The starting design was a 115-residue nanobody that sat against the glycine cleavage system H protein of Allokutzneria, on a surface made mostly of loops. Every structure and every effect on binding that I describe was computed, not measured.

This was the target: MTQNHVPMELDYTYDHGWIAYESWPVTVGITPVATAFLGCVERVQLPRPGSYVTAGLSCGEFESRQLSRPLYAPVSGEVVEVNTDVLLNPWLVGRDPYQAGWLFKVRLTEWPEHALSPAEYSQLTEAEPEYDRGPVVGLPQ

And this was the starting nanobody: QLQLVESGGGLVQAGGSMRLSCAASRNADIKWVGWHRQAPGKQRELVAKIRPGTPTLADSVKGRFTISRDNTKNTVYLQMNSLKVEDTAVYYCAAFVLDENGFYWGQGTQVTVSS

The two are predicted to dock like this:
Amino acid sequence: MTQNHVPMELDYTYDHGWIAYESWPVTVGITPVATAFLGCVERVQLPRPGSYVTAGLSCGEFESRQLSRPLYAPVSGEVVEVNTDVLLNPWLVGRDPYQAGWLFKVRLTEWPEHALSPAEYSQLTEAEPEYDRGPVVGLPQ
Amino acid sequence: QLQLVESGGGLVQAGGSMRLSCAASRNADIKWVGWHRQAPGKQRELVAKIRPGTPTLADSVKGRFTISRDNTKNTVYLQMNSLKVEDTAVYYCAAFVLDENGFYWGQGTQVTVSS
């Protein structure tokens, strides 16, 4: 059921965000764990280009038929670009979360010290089995 | 312009060891370093990365390669042990530099593993 693939080139957050440093500006999104919990995403609110986002704070929203969930910024910095394809086709977030489903690009203002390595994120997702507990949407509340 | 310079490549027999180095051309706030390789006819692949306190290795090289950082020399190393012919590739250092808010690639260094 859950997506067990955790790409080694990314770093992650407790809020099930991912961070790609190998593109400029830094690209962020959410993992299949978050999208599995949401179901089919029908609407996405993204931060505006030129705005500032703060790691761990809400900067947008996902809506599905069943529920809505805040989009927590994985990093701090200035938003340079948003994925307009996701705004027009929100289902891309669930269909292709690591590729076509990227959310926005950030010019970092500080290093994300809170980020998890692929191994650390894998441990996080394995410690909370998906059955009856659902996909992990964020351990800290 | 910031430049990343790889060194240490060359010819080695299968089963041997080799150490690659990646150094920046100036002092820079390098937060993330990765080693990629591209074998003939293959796509470039990430084999190792390191950020403060945490290395990550591809499954294909776990137990054989290690990545480490010497902050006093602003240099990152890839130690390659138990080398196999399939490790033959051009190895590229890549880094994210916070004070440049940018991602940089080295020019690559050839590693050739002979049987």

I number residues sequentially along each chain, without an antibody scheme. The binder's CDR1 lay against the target's Tyr21, Glu22 and Trp111. CDR2 covered Met8 to Asp11 and the stretch around Pro118, while CDR3 reached from Tyr21 across to the segment between Arg107 and Trp111. In each round, a script made one substitution in the best design so far, which I call the baseline.

Round one was F96V, and predicted affinity stayed about level with the baseline. In CDR3, the phenylalanine had rested against the target's Tyr21, Val26, Leu108 and Trp111. Valine traded Val26 and Leu108 for Trp24, and the binder's Asn101 lost its hydrogen bond to the target backbone. The new packing may have offset those losses, but the baseline kept Phe96.

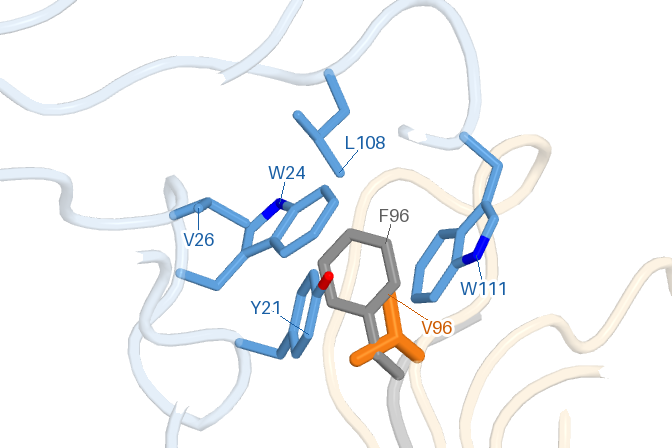
F96V is shown beside target Tyr21, Trp24, Val26, Leu108 and Trp111, with the old side chain gray, the new one orange and target residues blue. The close-ups each come from a single predicted structure, whose polar contacts are dashed; some don't hold up in repeat predictions, and the text doesn't count them.

In round two, K31V seemed unfavorable to binding in the prediction. Both lysine and valine at this CDR1 position touched the target's Trp111, although the binder's Lys49 lost contact with target Pro118. Those contacts offered no clear explanation, and Lys31 stayed.

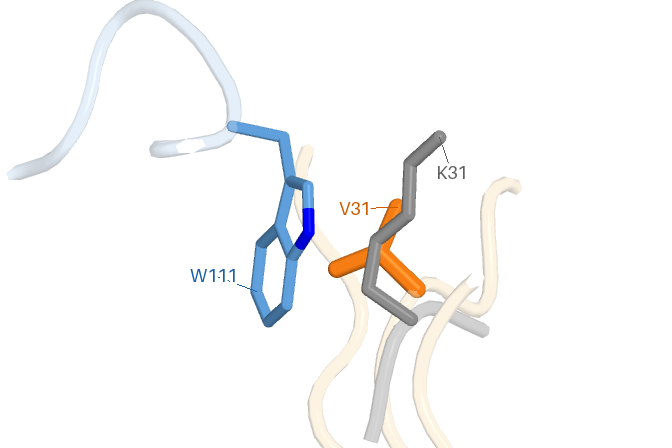
K31V is shown beside the target's Trp111.

Round three, L98F, was predicted to make the binder more potent than the baseline. The CDR3 leucine had touched the target's Glu110 and Trp111. Phenylalanine kept both and extended to Leu108 and Thr109, so its broad ring probably covered this loop more completely. This design became the baseline.

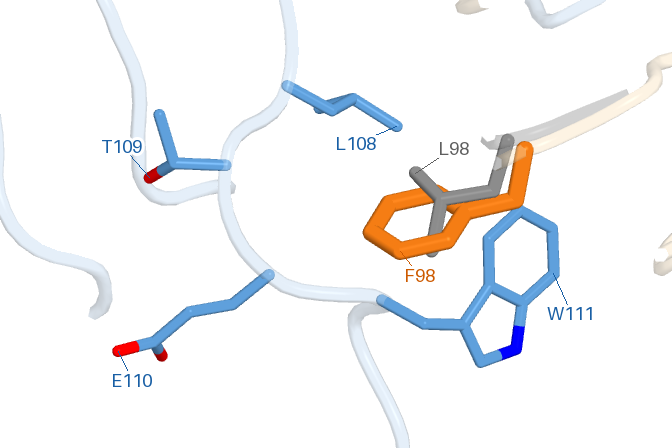
L98F is shown with target Leu108, Thr109, Glu110 and Trp111.

Following L57F in round four, the target was expected to be bound about as well as before. Either side chain at this CDR2 position only grazed the target's Met8, and the binder's Ala58 lost its contact with that methionine. The ring apparently had little to lie against, and Leu57 remained.

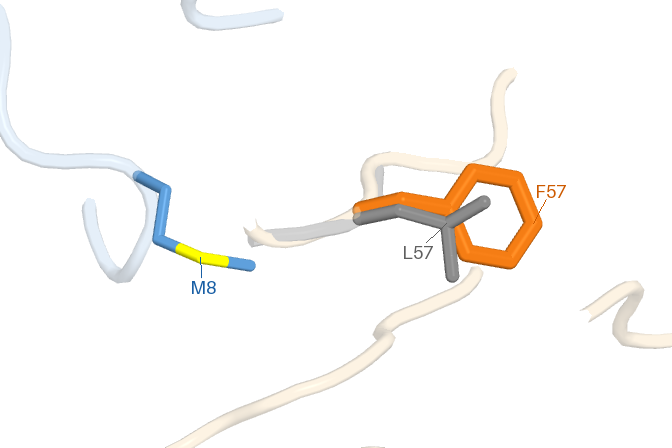
L57F is shown near the target's Met8.

Carrying N101Y in round five, the binder formed a weaker modelled interaction than the baseline. The CDR3 asparagine had touched the target's Trp24, Arg107 and Leu108, and hydrogen-bonded to the Leu108 backbone. Tyrosine engaged only Trp24, through packing and a backbone hydrogen bond. That was probably a poor exchange for the hold on the Leu108 strand, and Asn101 was retained.

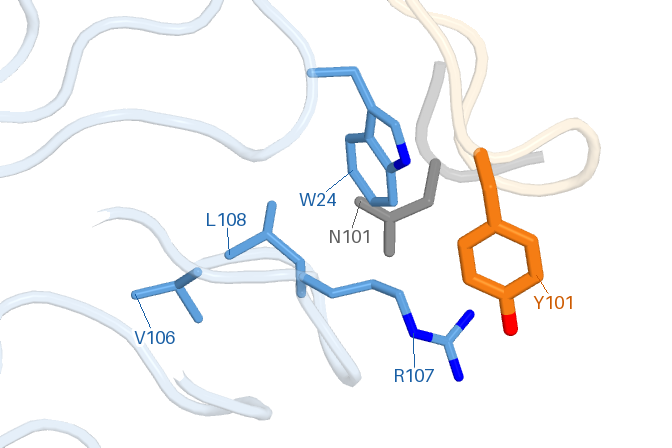
N101Y is shown with target Trp24, Val106, Arg107 and Leu108.

With K31Y in round six, predicted affinity fell far below the baseline. Tyrosine met the target's Trp111, as lysine had, but binder Thr56 lost target Pro118 and binder Phe96 lost target Tyr21. As with valine, the losses lay elsewhere, perhaps reflecting a shift in how the binder sat. The substitution was dropped.

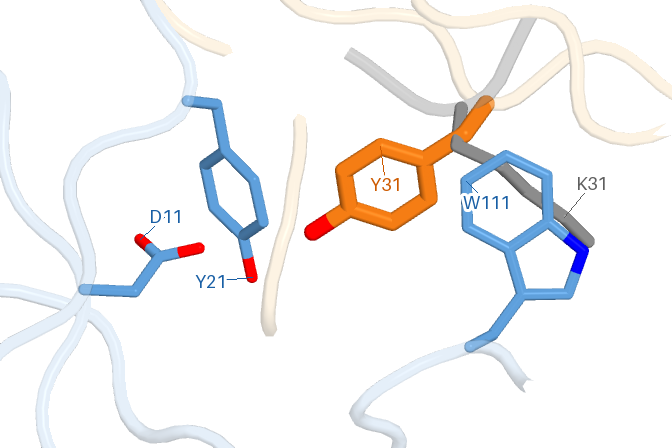
K31Y is shown with target Asp11, Tyr21 and Trp111.

In round seven, F103G appeared favorable to predicted binding. The CDR3 phenylalanine had leaned on the target's Tyr21 and Glu22, whereas glycine merely brushed Trp24. But consider the other binder residues: His36 now packed against target Glu22, and Phe96 and Trp105 against target Trp24, although Ala58 lost target Met8. Removing the ring may have let these side chains settle closer. F103G joined L98F in the baseline.

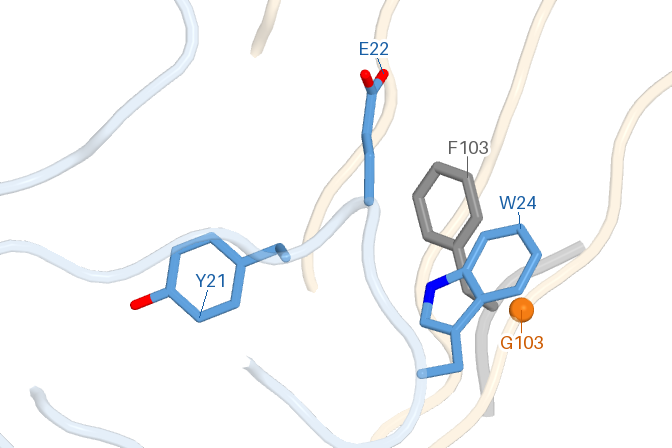
F103G is shown with target Tyr21, Glu22 and Trp24.

Round eight, F98H, was predicted to leave the binder far less potent than the baseline. Histidine kept the target's Leu108, Glu110 and Trp111, and even hydrogen-bonded to the Trp111 backbone. However, it lost Thr109, and binder His36 stopped packing against target Glu22. A smaller, more polar ring seemingly could not replace the hydrophobic cover of Phe98, which stayed.

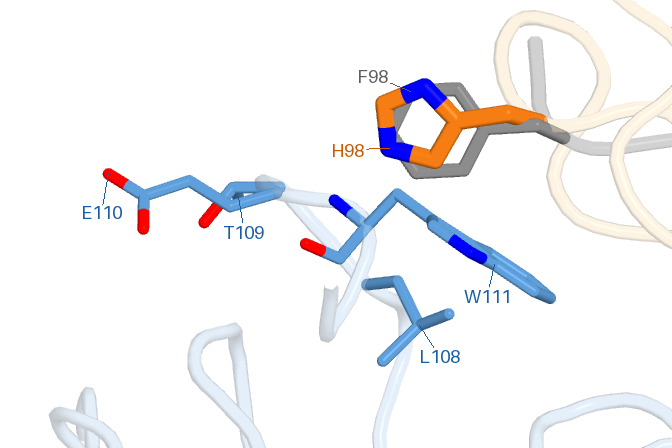
F98H is shown with target Leu108, Thr109, Glu110 and Trp111.

After W32Y in round nine, the target was expected to be bound better than by the baseline. Like the CDR1 tryptophan, tyrosine lay against the target's Tyr21 and Glu22, but it added a hydrogen bond to Glu22. Binder Arg51 also gained packing against target Ala115, and binder Pro52 against target Trp111. A ring tipped with a hydroxyl plausibly suited this aromatic and acidic patch. W32Y was carried forward.

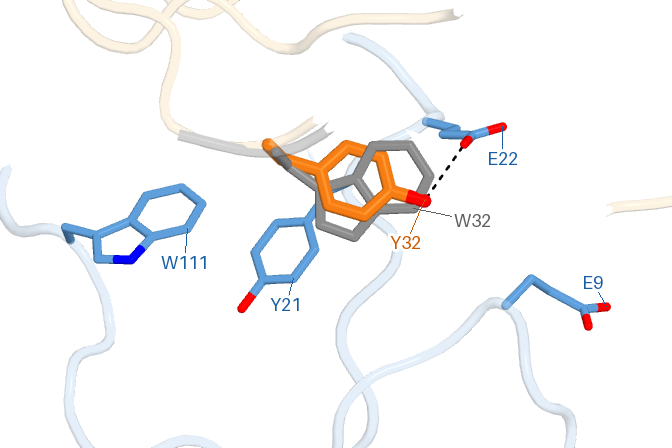
W32Y is shown with target Glu9, Tyr21, Glu22 and Trp111.

With G34N in round ten, the binder's computed interaction was much weaker than the baseline's. The CDR1 glycine had scarcely reached the target's Glu22. Asparagine hydrogen-bonded to that glutamate, but binder Tyr32 lost its bond and packing there while gaining target Trp111, and binder His36 lost its packing on the glutamate too. The new side chain may have displaced better partners, and Gly34 stayed.

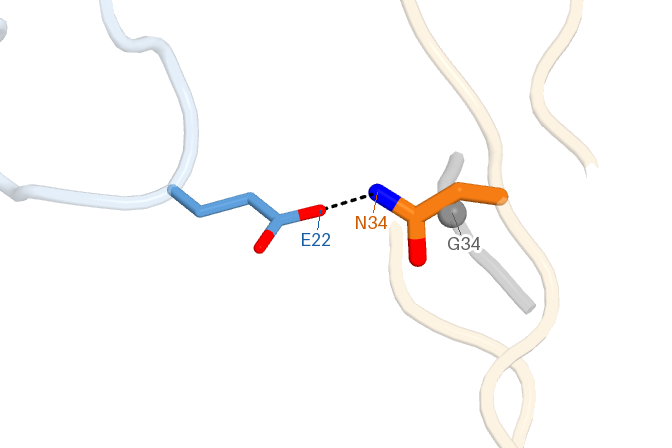
G34N is shown beside the target's Glu22.

Round eleven was N101L, and predicted affinity dropped steeply from the baseline. Leucine is close to asparagine in size, but its side chain cannot hydrogen-bond. It lost the bond to the target's Leu108 backbone and the contact with Arg107, and hardly touched Leu108, which binder Phe98 also left. This suggested a need for the polar amide, and Asn101 remained.

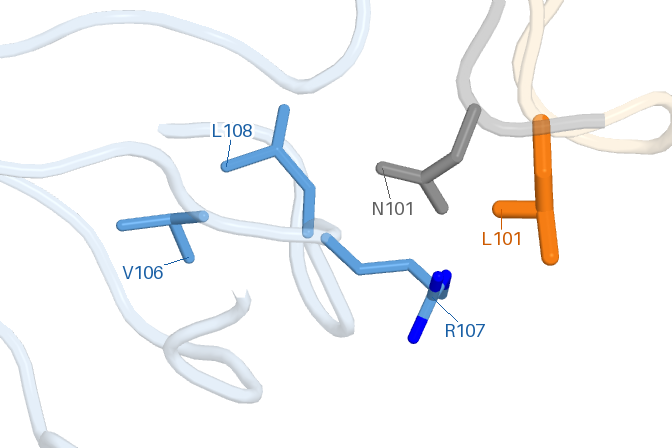
N101L is shown with target Val106, Arg107 and Leu108.

In round twelve, Y32K looked strongly unfavorable to modelled binding. Lysine kept the target's Tyr21 and formed a salt bridge with Asp11, but gave up Glu22. The packing that binder Arg51 and Pro52 had gained with tyrosine also disappeared. The new charge pair apparently could not make up for the ring and its hydroxyl, so Tyr32 stayed.

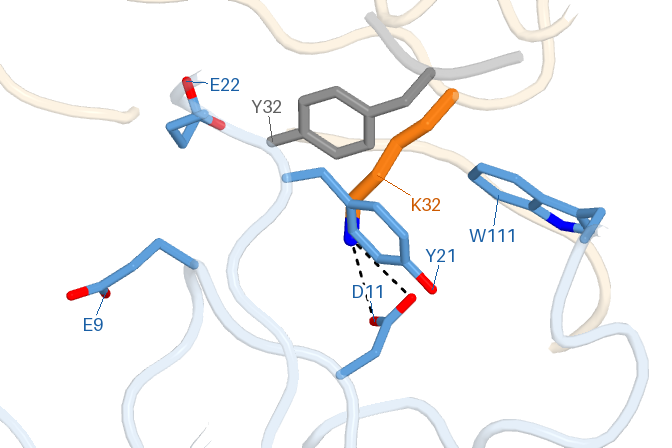
Y32K is shown with target Glu9, Asp11, Tyr21, Glu22 and Trp111.

Round thirteen, R51V, was predicted to leave the binder about as potent as the baseline. The CDR2 arginine had made a salt bridge with the target's Asp11 and a hydrogen bond to the Ala115 backbone. Valine lost both, kept Tyr21 and gained Trp111. Polar contacts must compete with water, so nonpolar packing may have been a fair trade. The baseline kept Arg51.

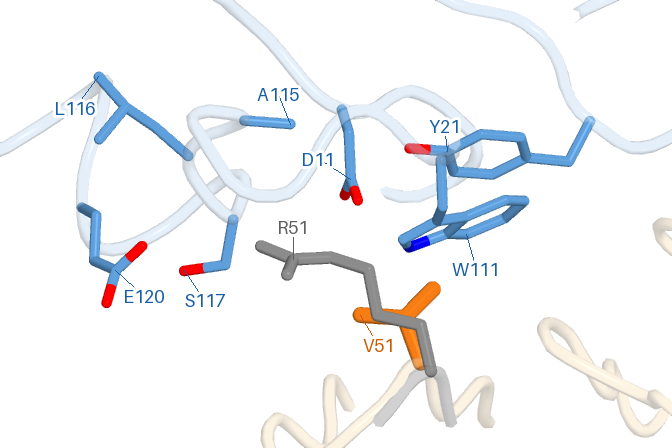
R51V is shown with target residues including Asp11, Tyr21, Trp111 and Ala115.

Following F98V in round fourteen, the target was expected to be bound far worse than by the baseline. Phenylalanine had spanned the target's Leu108 through Trp111, and valine reached only Trp111. Although hydrophobic, it was presumably too short to cover the loop, and it was set aside.

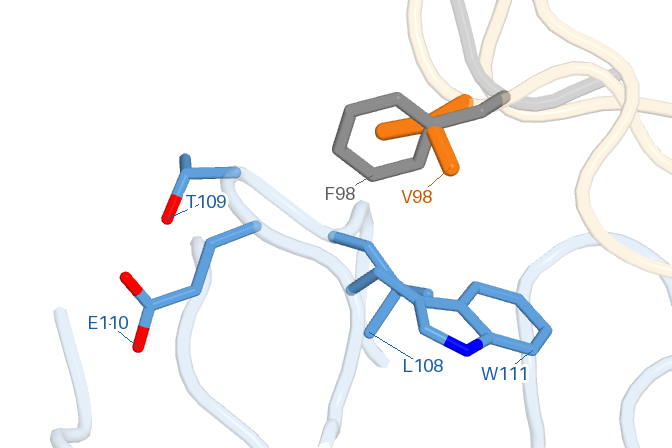
F98V is shown with target Leu108, Thr109, Glu110 and Trp111.

Carrying G103Y in round fifteen, the binder made a weaker predicted interaction than the baseline. Unlike glycine, tyrosine touched and hydrogen-bonded to the target's Glu22. Yet binder His36 lost its packing there, and binder Phe96 and Trp105 lost target Trp24. These were the very contacts gained with glycine, supporting the idea that a ring here obstructed its neighbors. Gly103 remained.

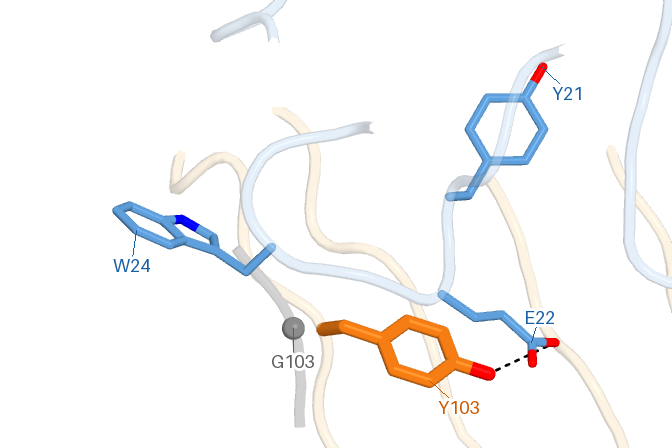
G103Y is shown with target Tyr21, Glu22 and Trp24.

With N101D in round sixteen, computed affinity decreased from the baseline. Aspartate still touched the target's Arg107 but lost both the packing and the backbone hydrogen bond at Leu108. It has asparagine's shape without the amide's hydrogen-bond donor, which may explain the loss. Asn101 was kept.

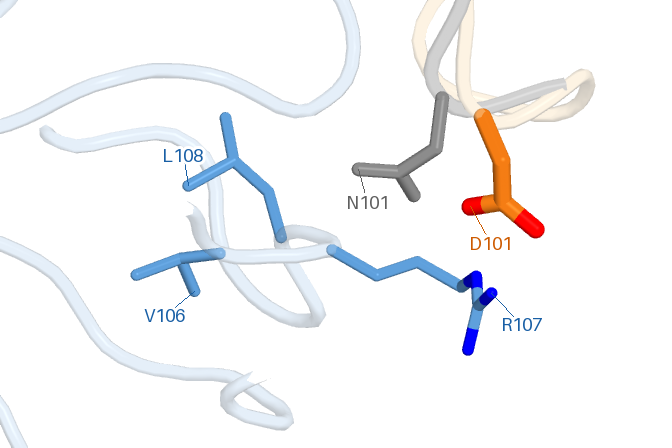
N101D is shown with target Val106, Arg107 and Leu108.

The best design in this series therefore carried W32Y+L98F+F103G. It was predicted to bind far better than the start, and its interface was modelled with confidence.

This was its sequence: QLQLVESGGGLVQAGGSMRLSCAASRNADIKYVGWHRQAPGKQRELVAKIRPGTPTLADSVKGRFTISRDNTKNTVYLQMNSLKVEDTAVYYCAAFVFDENGGYWGQGTQVTVSS

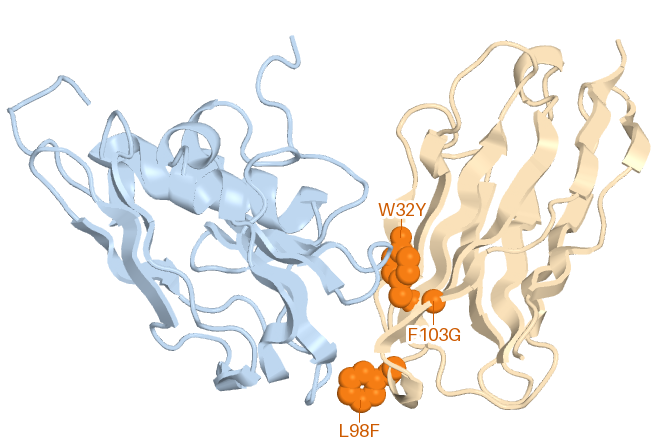
The whole final complex is shown with the target pale blue, the binder pale orange and the side chains that differ from the start as orange spheres.

So what did this target want from a binder? The predictions favored a large hydrophobic ring at binder position 98, covering target Leu108 through Trp111, and a tyrosine at 32, packing against and hydrogen-bonding to target Glu22. They favored asparagine at 101, the only residue tried there that bonded to the target's Leu108 backbone, and glycine at 34 and 103, probably to leave room around target Glu22 and Trp24. Lysine was preferred at 31, for less obvious reasons. Binder positions 51, 57 and 96 each tolerated the one alternative tried, while His36 and Lys49 supplied polar contacts that were never tested by substitution.

The predictions argued against smaller or more polar side chains at 98, lysine at 32, rings at 103, and giving up the amide at 101. They also warned against adding a hydrogen bond or salt bridge at the expense of the packing around it.